Nanobody design against ORF26 of Nitrosopumilaceae spindle-shaped virus

This site on ORF26 posed a mixed chemical problem. A helix and a strand presented nonpolar side chains close to acidic ones, so a binder had to cover a greasy surface without stranding carboxylates away from water or a polar partner.

Target: MAGMKKIFLDENIRNAKLVRKLRKLGYKLVFTPQGVSDYDLEDWLVTRDDIVMVTKDIEFDLKFVENKSFLIDHSEPVNGCVILIDAFMSQFKK

Starting nanobody: QVQLVESGGGLVQAGGSLRLSCAASGSISSSYIMGWYRQAPGKQRELVAAIVIGNFEAYADSVKGRFTLSRDNAKNTVYLQMNSLKPEDTAVYYCNVQRRRSYWGQGTQVTVSS

The predicted pose of the binder on its target:
Amino acid sequence: MAGMKKIFLDENIRNAKLVRKLRKLGYKLVFTPQGVSDYDLEDWLVTRDDIVMVTKDIEFDLKFVENKSFLIDHSEPVNGCVILIDAFMSQFKK
Amino acid sequence: QVQLVESGGGLVQAGGSLRLSCAASGSISSSYIMGWYRQAPGKQRELVAAIVIGNFEAYADSVKGRFTLSRDNAKNTVYLQMNSLKPEDTAVYYCNVQRRRSYWGQGTQVTVSS
């Protein structure tokens, strides 16, 4: 599956139900590496070509170049998040 | 800063069709998400359909194959064509535009009678 993007869910959107539903759709999830500080996490995520960061935090979203991050409204319930994330990820499918 | 006005709601019998329109007062072409939510009495607002990053359409499972999004960027307008309507589709339908903030219309009532 070369070329398939992985998903990193920021803490402000991550929950067990969302993770389960995204995995059911076939997405690979990436989590914070052990021992990595908040500052090191940001640098690590920004430099990865194979990860899409999903967040509800606009300031964190703004640190990424176009299409490496996806900002979702704070009030969006889990089912809406699944639908919107899947649609956003469609730009990377052939 | 963006004003959204929905129209096209009404009363229709099951199996019928309606077309909702959402006219925006400002440009919506650069929005992350443009679409429709609905809320029935006593229920949580739910996503119905949306265009994500200007081109990727998303639909709730309950409406796939029956509802179709379209847009006219020159008129800053988004449309929702609703076919094969069911009583379960009865709700207030809200237009939504999301970038950094969410902008909502005041809603248009859709009532589907059996």

Residues were numbered sequentially along each chain, not by an antibody scheme. Initially, nanobody CDR1 lay against target Phe70, Leu71 and Leu84, CDR2 followed the helix from Ala87 to Gln91, and CDR3 reached Ile58, Leu62 and Asp73. The framework met target Ser75, Glu76, Ile83 and Leu84. All structures and binding effects were computed, not measured.

1. The starting design received p.Tyr32Leu/p.Ala50Asn/p.Ile53Phe, spanning CDR1 and CDR2, and predicted binding was greatly reduced. Binder Tyr32 had rested on target Phe70 and Leu71, Ala50 had grazed Leu84, and Ile53 had met Phe88 and Gln91. The variant could not be placed reliably, so no new contacts explained the loss, and no single mutation could be blamed.

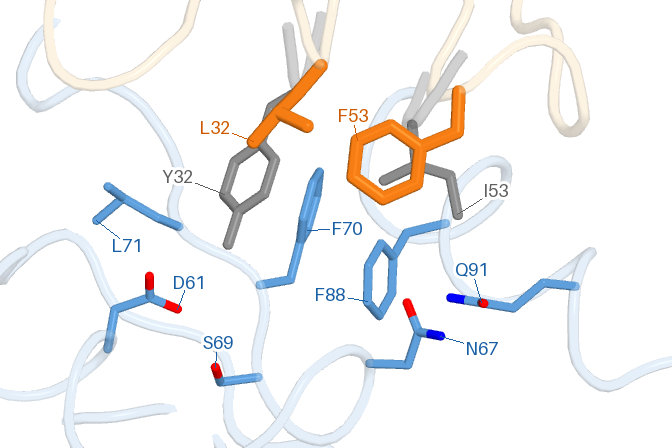
Mutations p.Tyr32Leu/p.Ile53Phe overlaid on the earlier pose near target Phe70, Leu71, Phe88 and Gln91, with old side chains gray, new ones orange and target residues blue. These views use one predicted model apiece and draw its polar contacts as dashes; the description keeps to bonds found in a majority of the models.

2. With p.Tyr32Phe in CDR1, predicted binding was essentially unchanged, and the starting design was kept. Tyrosine had contacted target Phe70 and Leu71, whereas phenylalanine, lacking the hydroxyl, found no lasting partner. Those contacts therefore seemed to contribute little.

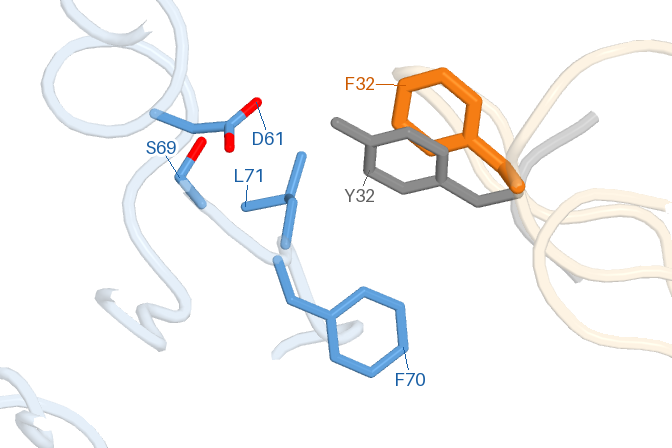
Mutation p.Tyr32Phe with target Asp61, Ser69, Phe70 and Leu71.

3. In CDR2, p.Ala50Met was predicted to weaken binding severely. The alanine methyl had only brushed target Leu84, and with methionine no dependable binding arrangement emerged. There was probably too little room for a long side chain.

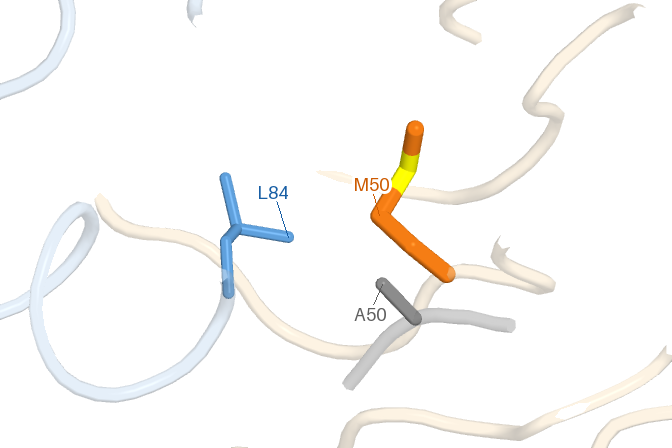
Mutation p.Ala50Met beside target Leu84.

4. The CDR2 combination p.Ile53Leu/p.Phe56Leu/p.Ala58Tyr sharply reduced predicted binding. All three binder positions had faced the target helix: Ile53 at Phe88 and Gln91, Phe56 at Ala87, Ser90 and Gln91, and Ala58 lightly at Ile83 and Ala87. Reshaping this face may have spoiled the fit, but the modelled complex was too uncertain to show how.

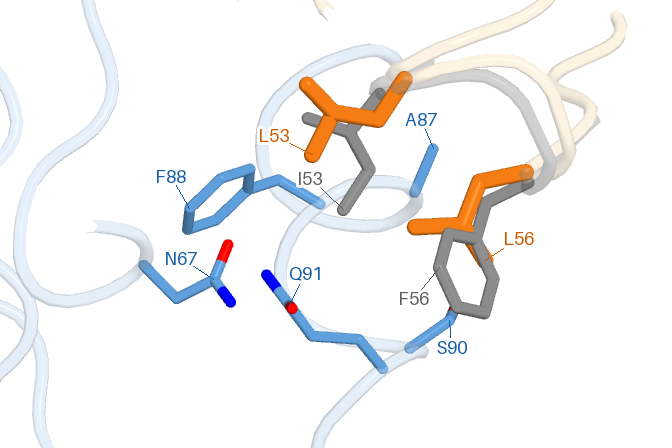
Mutations p.Ile53Leu/p.Phe56Leu overlaid on the earlier pose near target Ala87, Phe88, Ser90 and Gln91.

5. Across CDR1 and CDR2, p.Tyr32His/p.Ala58Ser/p.Tyr59Leu was predicted to strengthen binding greatly, and all three mutations were carried forward. Where alanine had made glancing contact, binder Ser58 settled against target Ile83, Asp86 and Ala87 and hydrogen-bonded to Asp86, a good match of hydroxyl and carboxylate. Binder His32 had no stable contact, and Leu59, like the tyrosine, only grazed target Ile83. The nanobody shifted, bringing its Leu47 onto target Gly80, its Gln98 onto Leu84 and its Arg99 into a salt bridge with Asp61. Binder Arg45, Val52 and Ile53 released target Ser75, Phe70 and Phe88, respectively. This design alone could not apportion the credit.

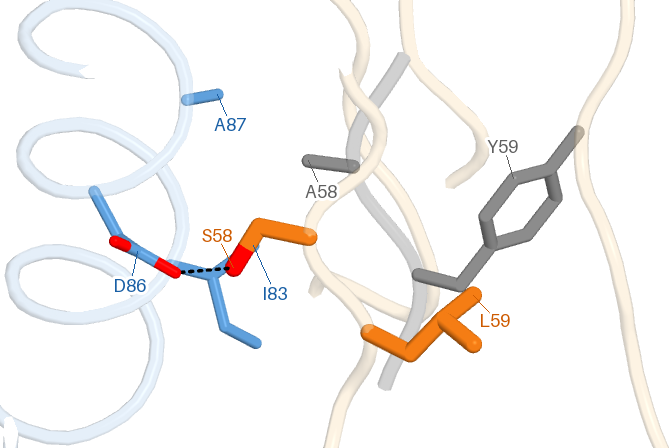
Mutations p.Ala58Ser/p.Tyr59Leu with target Ile83, Asp86 and Ala87.

6. Adding p.Ile33Pro/p.Phe56Trp/p.Leu59Ala in CDR1 and CDR2 left predicted binding far below that of the best design so far. Proline kept the isoleucine's contacts with target Phe70 and Phe88 but lost Leu84. Tryptophan reached target Lys93 as well as Ser90, and alanine still skimmed Ile83. Binder Gln98 also left target Leu84, and the Arg99 salt bridge broke, losses that plausibly outweighed the larger ring's reach.

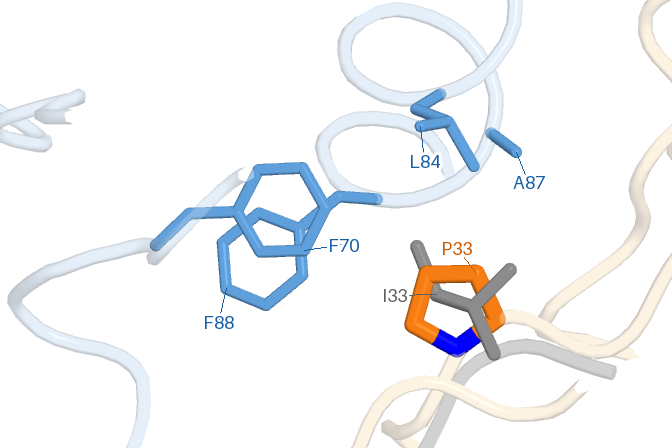
Mutation p.Ile33Pro with target Phe70, Leu84, Ala87 and Phe88.

7. With p.Gly54Asn in CDR2, predicted binding was improved, and this became the best design so far. Neither residue touched the target consistently, so direct contacts did not explain the gain. Binder Arg99 exchanged its salt bridge to target Asp61 for packing against Phe88, suggesting an indirect effect, perhaps through loop shape.

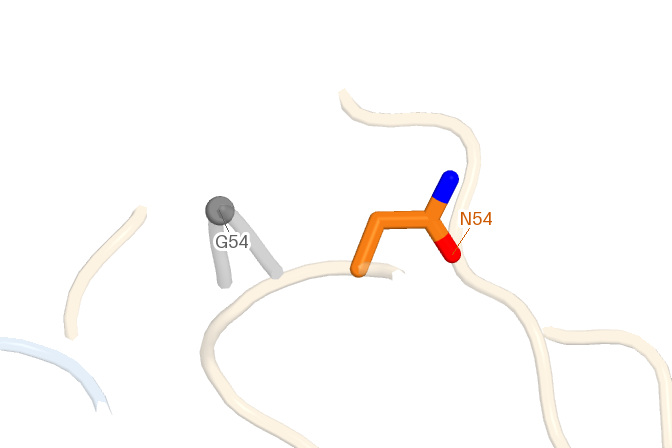
Mutation p.Gly54Asn, with the earlier binder overlaid on the new pose and no target residue near enough to draw.

8. The CDR2 mutation p.Ile51Tyr was predicted to weaken binding greatly. Like isoleucine, tyrosine only brushed target Ala87. Binder Ser31 gained target Glu66, but binder Ile53 and Arg99 lost Gln91 and Phe88, respectively. The bulky ring may have disturbed its neighbours while adding little itself.

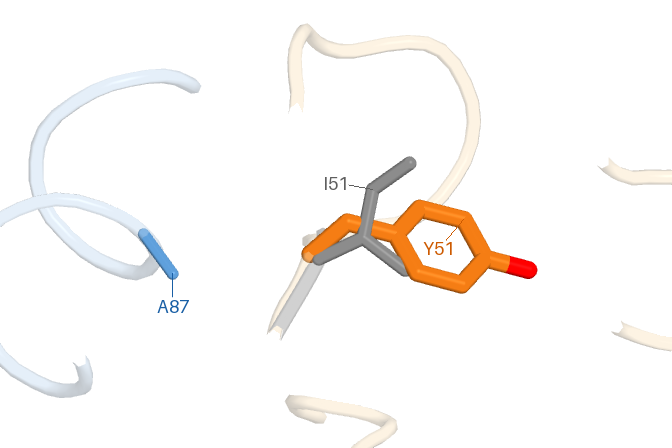
Mutation p.Ile51Tyr beside target Ala87.

9. After p.Ser58Trp in CDR2, predicted binding fell steeply. Serine had hydrogen-bonded to both the target Asp86 side chain and the Ile83 backbone, whereas tryptophan merely leaned on Ile83. The nanobody moved, and its Leu47, Gln98 and Arg99 lost their packing along the helix. The indole apparently could not occupy the hydroxyl's niche.

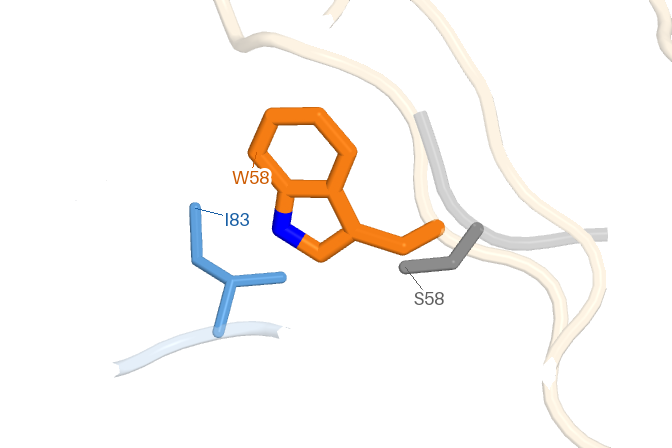
Mutation p.Ser58Trp beside target Ile83, with the earlier binder overlaid on the new pose.

10. Introducing p.Ala50Ile in CDR2 greatly reduced predicted binding. Isoleucine pressed against target Ile83, Leu84 and Ala87, which alanine had only skimmed. However, binder Ser58 lost its packing and hydrogen bond with target Ile83, and binder Ile53 left Gln91. Consistent with the methionine result, bulk here seemed to wedge the surfaces apart.

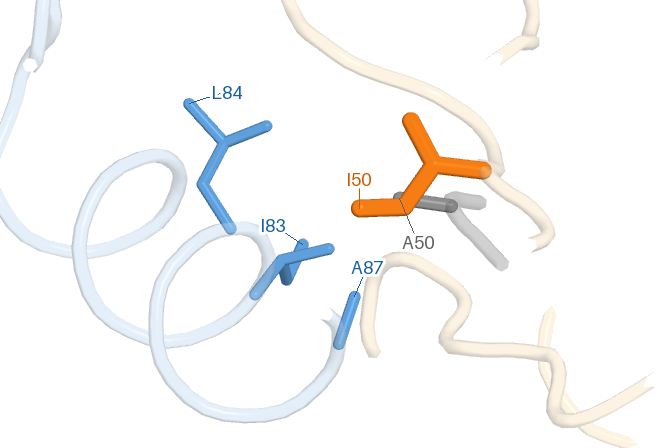
Mutation p.Ala50Ile with target Ile83, Leu84 and Ala87.

11. Spanning CDR2 and CDR3, p.Ser58Thr/p.Arg99Lys/p.Arg100Asn was predicted to weaken binding severely. In a shifted pose, binder Thr58 touched target Ile83 without serine's hydrogen bonds, and Lys99 did not hold Phe88 as arginine had. Binder Arg100 had paired with target Asp61 and lain across Leu62 and Leu71; the short, neutral asparagine lost that salt bridge and hardly reached the leucines. Any of these losses could have mattered.

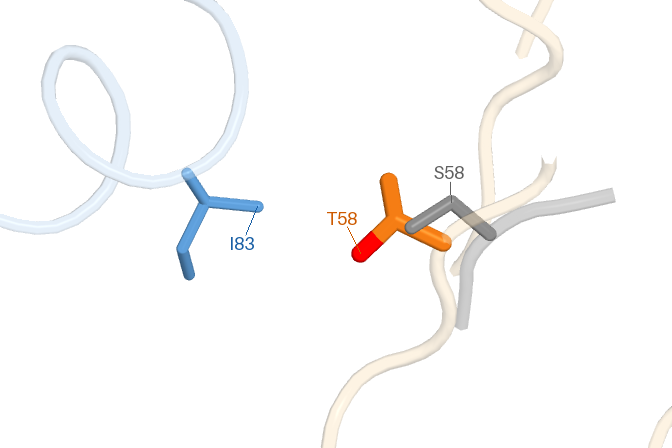
Mutation p.Ser58Thr beside target Ile83, with the earlier binder overlaid on the new pose.

12. With p.Ile33Leu/p.Ile51Leu/p.Phe56Ile in CDR1 and CDR2, predicted binding was much reduced. Binder Ile33 had nestled among target Phe70, Leu84 and Phe88, Ile51 had grazed Ala87, and Phe56 had covered Ser90 and Lys94. No trustworthy pose remained for comparison. Since every replacement was nonpolar, shape probably mattered at one or more of these positions.

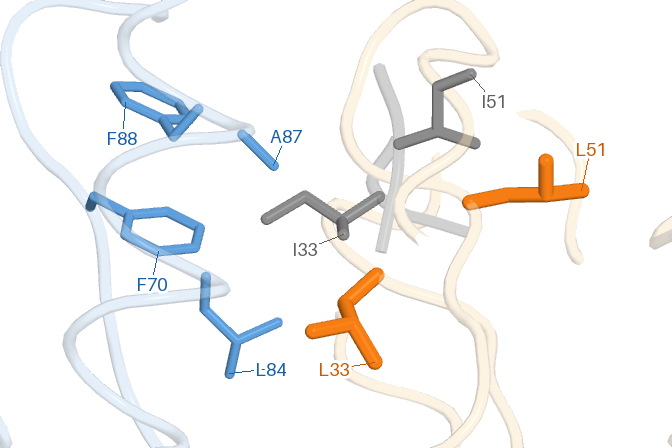
Mutations p.Ile33Leu/p.Ile51Leu with target Phe70, Leu84, Ala87 and Phe88.

13. The CDR2 and CDR3 mutations p.Phe56Asn/p.Leu59Tyr/p.Arg100Gln caused a large drop in predicted binding. Binder Asn56 kept target Ser90 but lost Lys94, while position 59 remained marginal. Binder Gln100 hydrogen-bonded to target Asp61, without arginine's charge pairing or packing against Leu62 and Leu71. Reduced burial and weaker electrostatic attraction were both plausible causes.

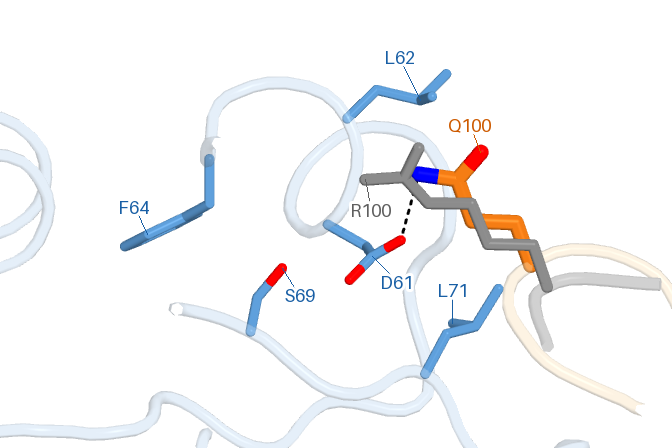
Mutation p.Arg100Gln with target Asp61, Leu62 and Leu71.

14. On its own, p.Ser58Thr was predicted to weaken binding greatly. Threonine preserved the packing against target Ile83, Asp86 and Ala87 but lost serine's hydrogen bonds. Binder Arg99 also left target Phe88, although Arg100 gained a hydrogen bond to the Asp61 backbone. The extra methyl probably kept the hydroxyl from pointing toward its partners.

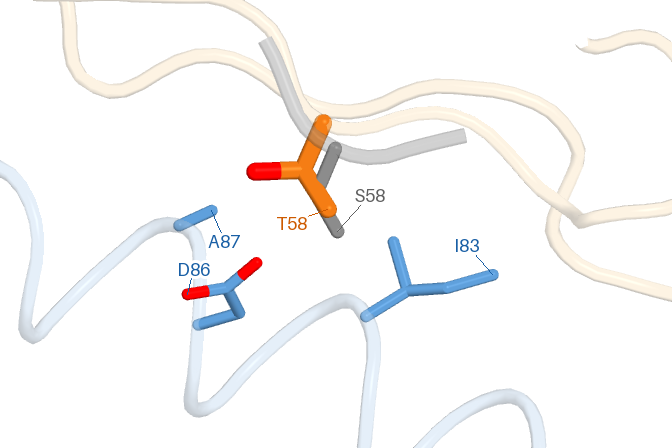
Mutation p.Ser58Thr with target Ile83, Asp86 and Ala87.

15. In CDR3, p.Arg99Ser reduced predicted binding. Arginine had lain against target Phe88, whereas serine only brushed Leu71. Binder Ile53 lost target Gln91, and new contacts from binder Ser31 and Arg100 did not compensate. Serine was presumably too short to cover the aromatic ring.

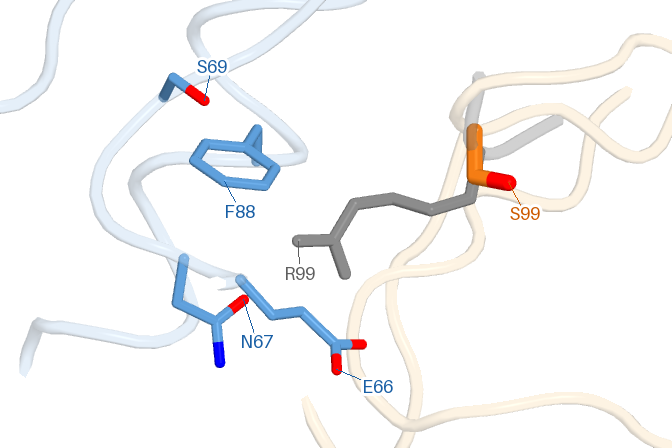
Mutation p.Arg99Ser with target Glu66, Asn67, Ser69 and Phe88.

16. The CDR2 reversion p.Ser58Ala was predicted to weaken binding sharply. Alanine retained packing only against target Ile83 and made no hydrogen bonds. Binder Val52 gained target Phe88, while binder Arg99 lost it and Ile53 lost Gln91. Because only the hydroxyl had been removed, this supported a central role for it in this background.

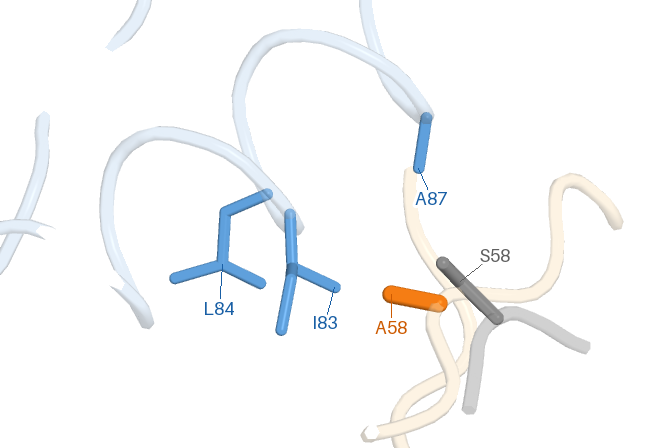
Mutation p.Ser58Ala near target Ile83, Leu84 and Ala87, with the earlier binder overlaid on the new pose.

The best overall was design 7, carrying p.Tyr32His/p.Gly54Asn/p.Ala58Ser/p.Tyr59Leu. Its interface was modelled with confidence, and its predicted binding was greatly improved over the start.

Final nanobody: QVQLVESGGGLVQAGGSLRLSCAASGSISSSHIMGWYRQAPGKQRELVAAIVINNFESLADSVKGRFTLSRDNAKNTVYLQMNSLKPEDTAVYYCNVQRRRSYWGQGTQVTVSS

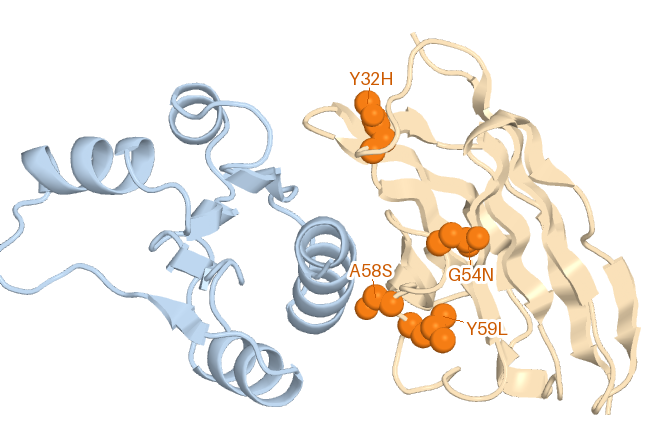
The whole final complex, with the target pale blue, the binder pale orange and side chains differing from the start as orange spheres.

The predictions favored close nonpolar packing along the target helix, secured by a small hydroxyl. Binder Ser58 supplied that group to target Asp86 and the Ile83 backbone, and alanine, threonine and tryptophan all fell far short. In CDR3 they favored arginines, at 99 to cover target Phe88 and at 100 to pair with Asp61 while lying across Leu62 and Leu71. Binder Ile33 met the target's Phe70, Leu84 and Phe88 cluster, binder Leu47, Val52, Ile53, Phe56 and Gln98 lined the helix, and Tyr37 hydrogen-bonded to target Glu76. Preferences at binder positions 33, 53, 56 and 100 were less certain, as these were mutated only in combinations. Asparagine was favored over glycine at 54 despite making no steady contact.

The predictions disfavored enlarging binder Ala50, placing tyrosine at 51, shortening the contacting arginines, and removing or crowding the Ser58 hydroxyl.